# Fitting a nanobody to a rotifer glutaredoxin

A surface that mixes charged, polar and oily groups poses an awkward chemical problem. A binder gains by covering the oily parts, but every polar group it buries loses its water and needs a new partner. The site considered here, on mitochondrial glutaredoxin-2 from Bdelloidea, is such a surface, with carboxylates and amides lying among tyrosines and leucines.

Target sequence: MRVCRGKNAFYPFDGFLPIQLKKPFHSDTTKMPSAAEHIQELIHQYPVVVFSKSTCPYCRTAKKLLSKYNLEDKYYVLELNELSNTDEYQDELKNLTDDRTVPRIFIGGKCIGDEEDLENLEKQGDLTVLLKKHKAIEDL

Starting nanobody: EVQLQASGGGLVQAGGSLRLSCAASRSISRINTLGWYRQAPGKQRELVASIFKTGFRFYPDSVKGRFAISRDNAENTVYLQMNSLKPEDTAVYYCNTGGGGGGGFWGQGTQVTVSS

Predicted structure:
């Protein structure tokens, strides 16, 4: 079953421009990416990504559930309330998943839903299988 | 698992520059994302720069064009170049992996104070 409601629409992002020369004091002249580009980089680079707000009880519950798995470097949490443009991120999450609410949870680059969806996967034993499939945990 | 230590803070006049360093206890070449965060007293922690192993860099609008993140895998160090500093940039600066909300480690921070 699809774990997320909504469309899997990907916005073209401006991407990494082929910027030629760095400044003498080592500043980066690369174009600043959009929220869409940042989200795409995260979900591609990490087996498990949670878009969260640190003040949200459902977000805390989702993170506590995931902490049982010792995910180490396979896990990234972006706390949207730590960003100056939180609404831009939630708008993009709505575009990708048809839901702007947190937590928004991605495993293997695909949205699995919110805290309730994660809890259901756990209860059915499917979460362990999914995490192993995407190498978020070891098969030892 | 990896320990990160931020340094290079200090007192600087508005408009000035500082370069922060984040030294890692082991090779950073395999660490996917390293980020700089800041927190002023009584304020919520803010992400100010991230650099991915792929070379992708992120900056929020509050520091865009003024801050630059880089990584030096040979020195196991991540840098934050801060230019055109403002009093609003006054904070303790930390580096971390894993986004700060879980899955990474927070080292001791370095104080940056920007006087008007």
């Amino acid at each position: 079953m699809r774990v997320c409601r909504g469309k899997n629409a990907f916005y073209p992002f401006d991407g990494f421009l082929p910027i030629q020369l760095k400044k003498p004091f080592h500043s980066d002249t690369t174009k600043m990416p959009s929220a869409a580009e940042h989200i795409q980089e995260l979900i591609h680079q990490y087996p498990v990504v949670v878009f969260s707000k640190s003040t949200c009880p459902y977000c805390r519950t989702a993170k506590k559930l995931l902490s049982k798995y010792n995910l180490e470097d396979k896990y990234y949490v972006l706390e949207l309330n730590e960003l100056s443009n939180t609404d831009e991120y939630q708008d993009e999450l709505k575009n990708l998943t048809d839901d702007r609410t947190v937590p928004r949870i991605f495993i293997g680059g695909k949205c699995i839903g919110d805290e309730e969806d994660l809890e259901n996967l756990e209860k059915q034993g499917d979460l362990t299988v999914l995490l192993k499939k995407h190498k978020a945990i070891e098969d030892l | 698992e990896v320990q990160l230590q931020a340094s290079g803070g200090g007192l600087v006049q508005a408009g000035g520059s500082l370069r922060l360093s984040c030294a890692a206890s082991r090779s950073i070449s395999r660490i996917n994302t390293l980020g700089w965060y800041r927190q002023a007293p009584g304020k919520q922690r803010e992400l100010v720069a991230s650099i991915f192993k792929t070379g992708f860099r992120f900056y929020p609008d509050s520091v865009k064009g003024r801050f630059a993140i880089s990584r030096d895998n040979a020195e196991n160090t991540v840098y934050l170049q801060m230019n055109s500093l403002k009093p609003e940039d006054t904070a303790v600066y930390y580096c971390n992996t894993g986004g700060g909300g879980g899955g990474g480690f927070w080292g001791q921070g370095t104080q940056v104070t920007v006087s008007s």

All structures and outcomes below are computational predictions, and none rests on a binding measurement. Residues are numbered sequentially along each chain, without an antibody numbering scheme. Mutations are always in the nanobody, and each design is compared with the parent sequence, meaning the best one so far.

## 1. Positions 58 and 99

Problem: What happens with p.Phe58Leu in CDR2 and p.Gly99Met in CDR3?

Solution: Predicted affinity falls sharply. In the parent sequence, Phe58 rests against the target's His38, Leu83 and Tyr89, while Gly99 only grazes Tyr76 and Val77. The variant has no reliable placement on the target. Leucine may cover less of that patch than a flat ring does, or methionine may crowd the neighbouring strand.

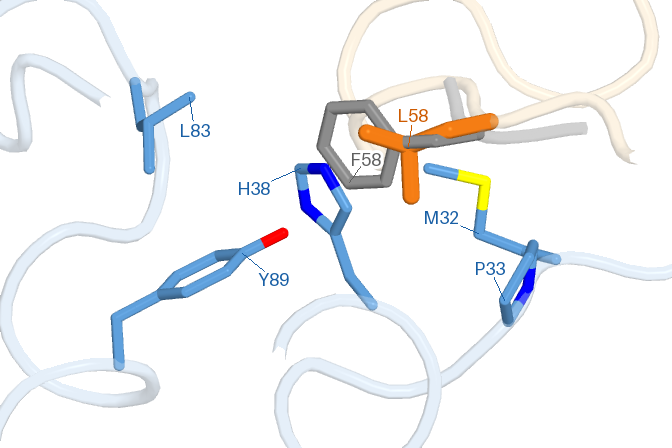
The p.Phe58Leu site near target His38, Leu83 and Tyr89, with the old side chain gray, the new one orange and target residues blue. Throughout, dashed lines are the polar contacts of just the one model drawn; the text counts only contacts that most of the models share.

## 2. Positions 54 and 101

Problem: How does the nanobody respond to p.Thr54Tyr in CDR2 with p.Gly101Asn in CDR3?

Solution: It is expected to be a much weaker binder. Thr54 hydrogen-bonds to Glu41 on a target helix, and Gly101 lightly touches the target's Lys63, Val77 and Glu79. With both replaced, the binding geometry becomes uncertain. Tyrosine keeps a hydroxyl but holds it much farther from the backbone, plausibly beyond the spot that suits Glu41.

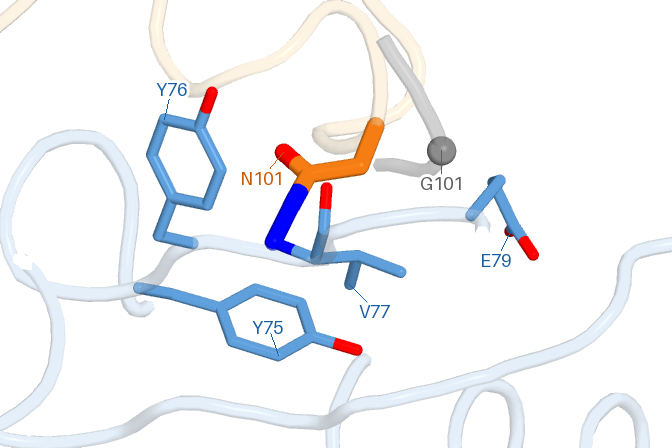
A close-up of p.Gly101Asn with target Tyr75, Tyr76, Val77 and Glu79.

## 3. Positions 50 and 57

Problem: What do p.Ser50Asn and p.Arg57Tyr, both in CDR2, do together?

Solution: The design comes out behind in the prediction. Ser50 originally skims the target's Tyr76, and Arg57 forms a salt bridge with its Asp28. Tyrosine cannot supply that charge, and asparagine needs more room than serine. Without a dependable model of the new complex, it is unclear whether either difference matters.

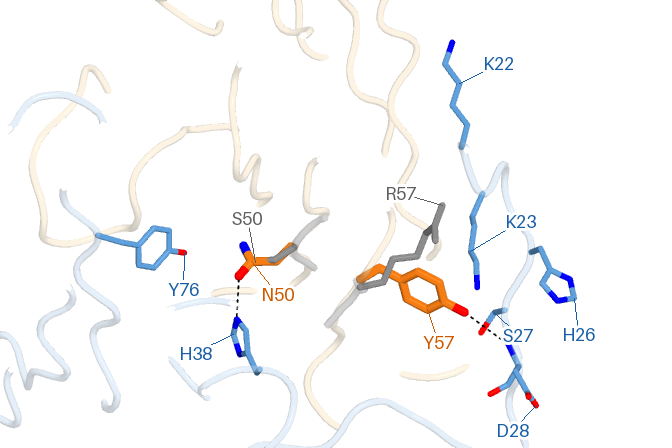
Mutations p.Ser50Asn and p.Arg57Tyr, shown with target residues including Asp28, His38 and Tyr76.

## 4. Positions 33 and 103

Problem: Where do p.Thr33Val in CDR1 and p.Gly103Arg in CDR3 take the design?

Solution: Computed binding goes down. Thr33 lies against the target's Tyr46 and Tyr76 and hydrogen-bonds to Tyr46 through both backbone and side chain. Valine, similar in shape but lacking the hydroxyl, keeps the packing and loses both bonds. Arg103 gains a salt bridge to target Glu82, where glycine merely brushed Glu72 and Tyr75. The lost hydrogen bonds may outweigh that gain.

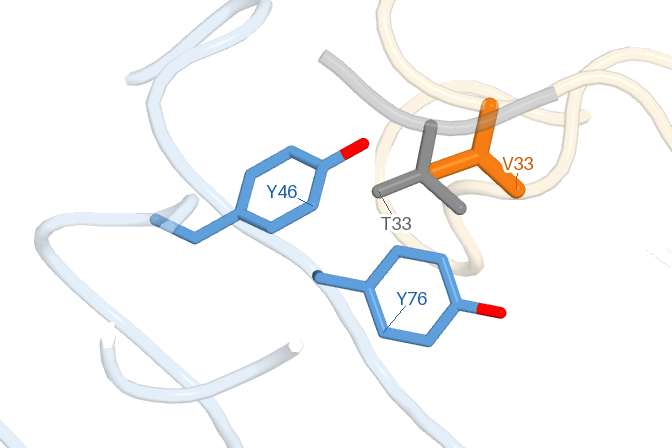
The p.Thr33Val site with target Tyr46 and Tyr76.

## 5. Positions 54 and 55

Problem: What follows from the adjacent CDR2 mutations p.Thr54Val and p.Gly55Asn?

Solution: They are predicted to weaken binding greatly. No convincing complex emerges. Valine has no hydroxyl to offer the target's Glu41, which could leave the carboxylate covered but unpartnered. Gly55 has no lasting target contact, though replacing it might disturb the shape of the loop.

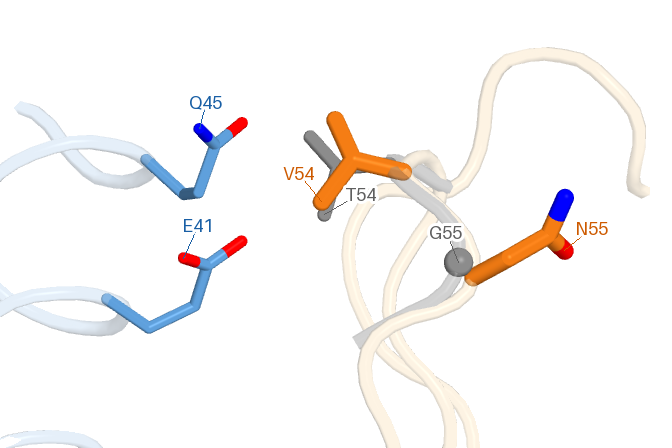
Mutations p.Thr54Val and p.Gly55Asn with target Glu41 and Gln45, the variant overlaid on the earlier design's pose.

## 6. Positions 33 and 54

Problem: How does p.Thr33Met in CDR1 fare alongside p.Thr54Lys in CDR2?

Solution: This design finishes far behind in the prediction. Both hydroxyls disappear, one serving the target's Tyr46 and the other its Glu41, and the nanobody's position is left unresolved. Lysine might seem a natural partner for glutamate, but opposite charges help only if the geometry fits, and these long side chains may overshoot.

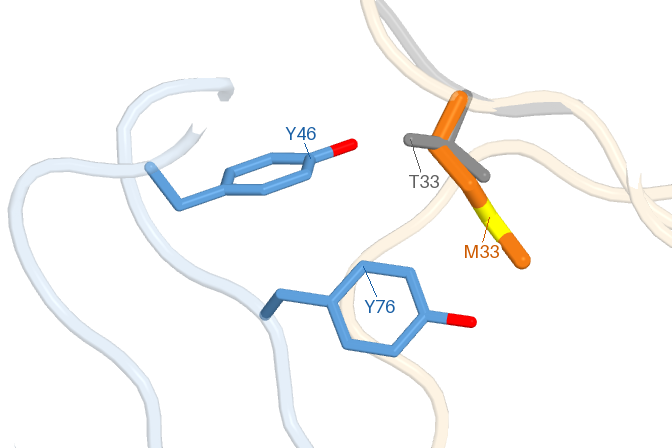
The p.Thr33Met site with target Tyr46 and Tyr76, the variant overlaid on the earlier design's pose.

## 7. Positions 54 and 57

Problem: What is the effect of p.Thr54Ser and p.Arg57Lys in CDR2?

Solution: Predicted affinity is essentially unchanged, and the parent sequence stays. Ser54 preserves the hydrogen bond to target Glu41. Lys57 gives up the salt bridge to Asp28 and only brushes the target's His26 and Pro33. This suggests that a short hydroxyl side chain suffices at 54 and that the bridge contributes little.

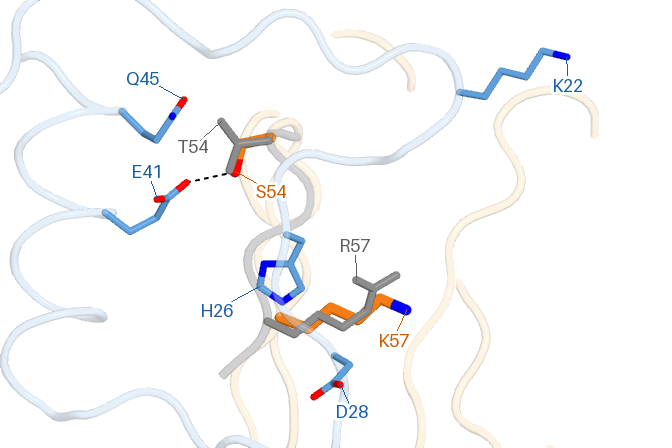
Mutations p.Thr54Ser and p.Arg57Lys, shown with target residues including His26, Asp28 and Glu41.

## 8. Positions 54 and 100

Problem: What comes of p.Thr54Asp in CDR2 plus p.Gly100Asn in CDR3?

Solution: Computed binding drops steeply. The model cannot settle on a placement. Aspartate puts a negative charge where threonine bonded to the target's Glu41, so repulsion is a reasonable inference. Asparagine also adds bulk at Gly100, which just reaches target Val77, and may share the blame.

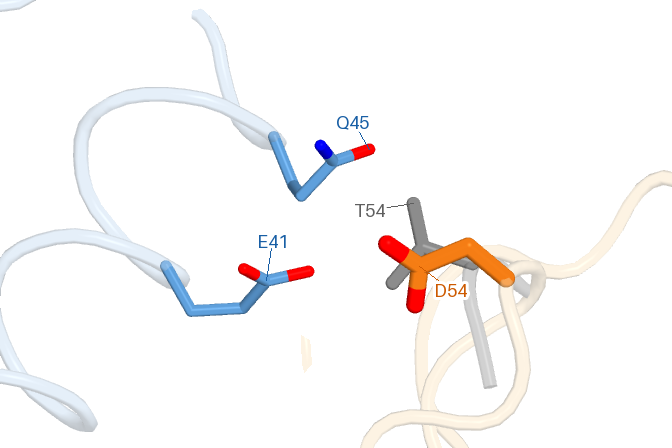
The p.Thr54Asp site with target Glu41 and Gln45, the variant overlaid on the earlier design's pose.

## 9. Positions 98 and 100

Problem: How does CDR3 take p.Gly98Ile and p.Gly100Gln?

Solution: A far weaker binder is expected. Gly98 makes a backbone-to-backbone hydrogen bond with Val77 on a target strand, and Gly100 sits lightly against the same residue. The variant yields no trustworthy pose. Such pairing requires close approach, which branched isoleucine or the longer glutamine could obstruct.

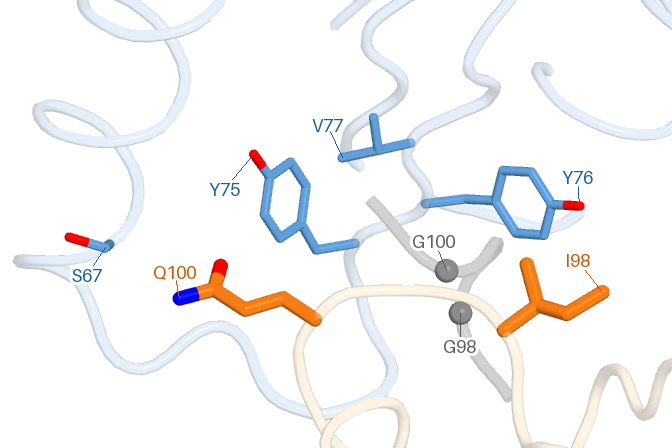
Mutations p.Gly98Ile and p.Gly100Gln with target Ser67, Tyr75, Tyr76 and Val77.

## 10. Positions 33 and 104

Problem: What results when p.Thr33Val in CDR1 is paired with p.Gly104Asn in CDR3?

Solution: Predicted affinity falls. Valine again removes the hydroxyl that bonds to target Tyr46, and this time the docking is uncertain. Gly104 has no persistent target contact. Two setbacks sharing Val33 point toward the hydroxyl's importance, although neither tests it alone.

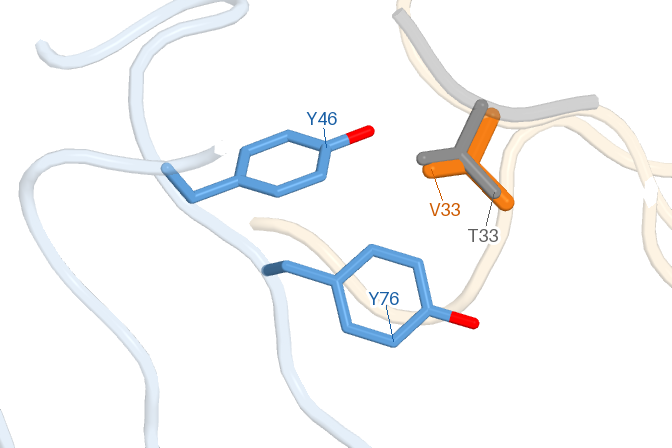
A close-up of p.Thr33Val with target Tyr46 and Tyr76.

## 11. Positions 30 and 57

Problem: What do p.Arg30Ser in CDR1 and p.Arg57Ile in CDR2 bring?

Solution: The design comes out ahead in the prediction and becomes the parent sequence. Neither residue at position 30 steadily contacts the target. Ile57 abandons the salt bridge to target Asp28 and only grazes Pro33. As in design 7, the bridge appears dispensable, perhaps because water competes well for exposed charges. The contacts themselves do not explain the gain.

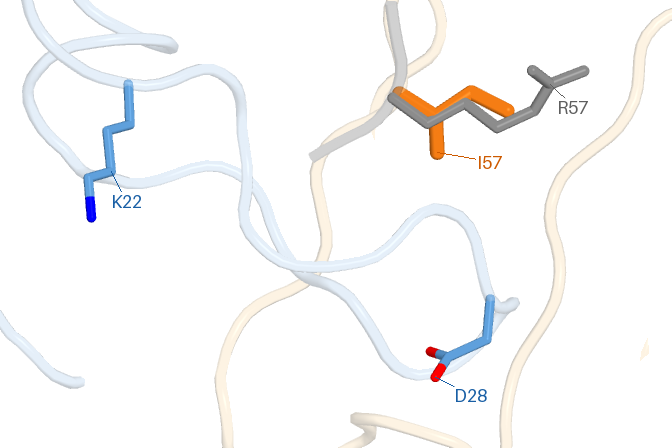
The p.Arg57Ile site with target Lys22 and Asp28.

## 12. Positions 52 and 101

Problem: How do p.Phe52Leu in CDR2 and p.Gly101Glu in CDR3 play out?

Solution: The pair is predicted to weaken binding severely. Phe52 spreads across the target helix at His38, Glu41, Leu42 and Gln45, a surface leucine may be too small to cover. Glu101 introduces a charge where glycine lay near the target's Lys63, Val77 and Glu79. Either could be why no well-defined complex is found.

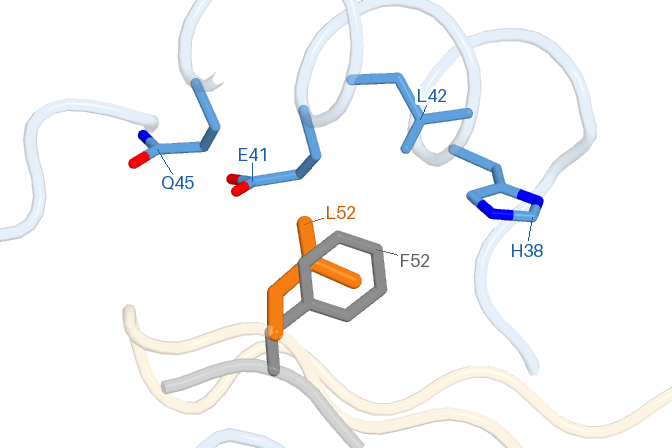
The p.Phe52Leu site with target His38, Glu41, Leu42 and Gln45.

## 13. Positions 34 and 53

Problem: What changes with p.Leu34Met in CDR1 and p.Lys53Ile in CDR2?

Solution: Computed binding goes up, and both mutations join the parent sequence. Position 34 has no steady target contact before or after. Ile53 just touches target Gln45, whereas lysine had no stable partner. Farther away, the nanobody's framework Gln44 gains a hydrogen bond to target Asn81. A subtle adjustment of the fit is plausible, but neither mutation can be credited alone.

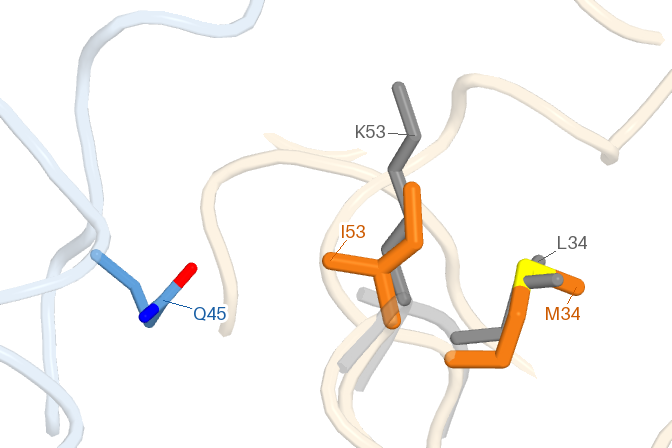
Mutations p.Leu34Met and p.Lys53Ile with target Gln45.

## 14. Positions 32 and 101

Problem: What is the outcome of p.Asn32Val in CDR1 with p.Gly101Asp in CDR3?

Solution: Predicted affinity plunges. In the current parent sequence, Asn32 hydrogen-bonds to the backbone of target Gln45 and leans on Tyr46, while Gly101 pairs its backbone with Val77. The variant docks differently, with Val32 against the target's Leu83 and Tyr89 and Asp101 bonded to Ser84. Those new contacts apparently fail to replace the original polar anchors.

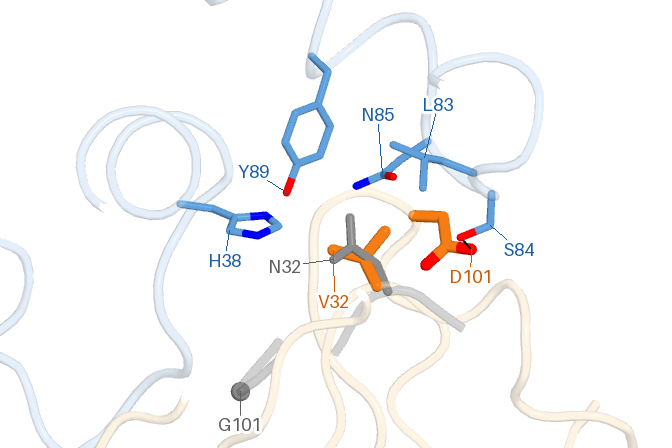
Mutations p.Asn32Val and p.Gly101Asp with target residues including Leu83, Ser84 and Tyr89, the old binder overlaid on the new pose.

## 15. Positions 53 and 57

Problem: Where do p.Ile53Leu and p.Ile57Ala in CDR2 leave the nanobody?

Solution: It is expected to be a weaker binder. Leu53 loses the light touch on target Gln45, and Ala57 still skims Pro33 but no longer Lys31. Elsewhere, the nanobody's Phe52 gains contact with Gln45, its Phe58 trades Leu83 for Tyr89, and its Gln44 loses the bond to Asn81. Its Asp61 also approaches the like-charged target Glu88. The cost may therefore come from shifts across the interface.

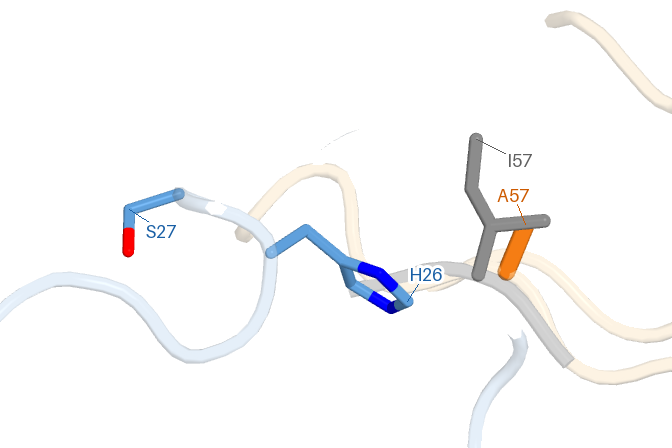
The p.Ile57Ala site with target His26 and Ser27.

## 16. Positions 59 and 98

Problem: What happens with p.Tyr59His in CDR2 and p.Gly98Asn in CDR3?

Solution: They are predicted to strengthen binding, and both are kept. His59 gives up tyrosine's contact with target Met32. Gly98, which by now only brushes the target's Tyr46, Tyr75 and Tyr76, becomes an asparagine that nestles against Tyr46 and hydrogen-bonds to it. The nanobody's Phe52 also regains contact with Gln45. Unlike the isoleucine of design 9, an amide can partner a tyrosine hydroxyl, a plausible though unisolated source of the gain.

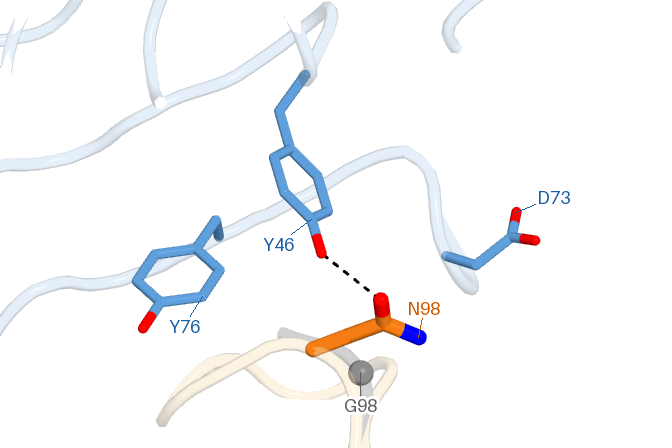
The p.Gly98Asn site with target Tyr46, Asp73 and Tyr76.

## The resulting nanobody

Design 16 is the best overall, with a confidently modelled interface and predicted binding far stronger than at the start. It carries p.Arg30Ser, p.Leu34Met, p.Lys53Ile, p.Arg57Ile, p.Tyr59His and p.Gly98Asn.

Final sequence: EVQLQASGGGLVQAGGSLRLSCAASRSISSINTMGWYRQAPGKQRELVASIFITGFIFHPDSVKGRFAISRDNAENTVYLQMNSLKPEDTAVYYCNTNGGGGGGFWGQGTQVTVSS

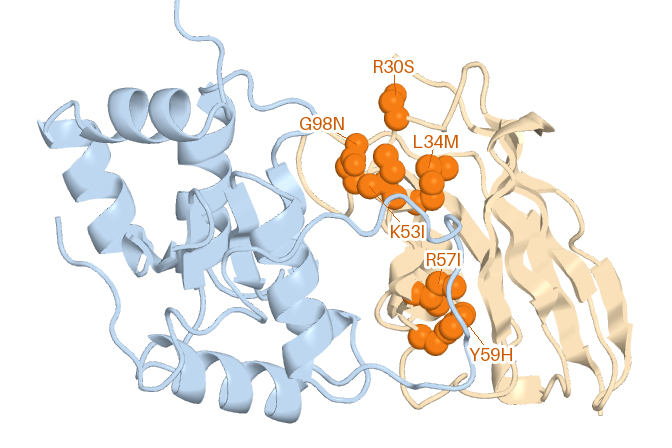
The whole final complex, with the target pale blue, the binder pale orange and side chains that differ from the start as orange spheres.

## What this target wants

Because the mutations come in pairs, preferences at single positions are inferences. The predictions favor aromatic rings at nanobody positions 52, 56 and 58, covering the target helix from Glu37 to Gln45 and reaching Leu83, although Phe56 is never varied. They also favor compact polar side chains: threonine or serine at 54 for the target's Glu41, Asn32 for its Gln45 backbone, and Thr33 and Asn98 for its Tyr46.

Glycines at 100 and 101 seem to let CDR3 approach the target strand, with Gly100 finally supplying the backbone bond to Val77. The unchanged framework residues Gln44, Arg45 and Leu47 hold the target's Asn81, Glu82 and Leu83. At the edge, the best designs carry isoleucine at 53 and 57 and manage without a salt bridge to Asp28.

The predictions argue against leucine at 52 or 58, removing the short hydroxyl side chains at 33 and 54, and adding bulk or negative charge at 101. A new salt bridge does not appear to make up for losing a well-placed hydrogen bond.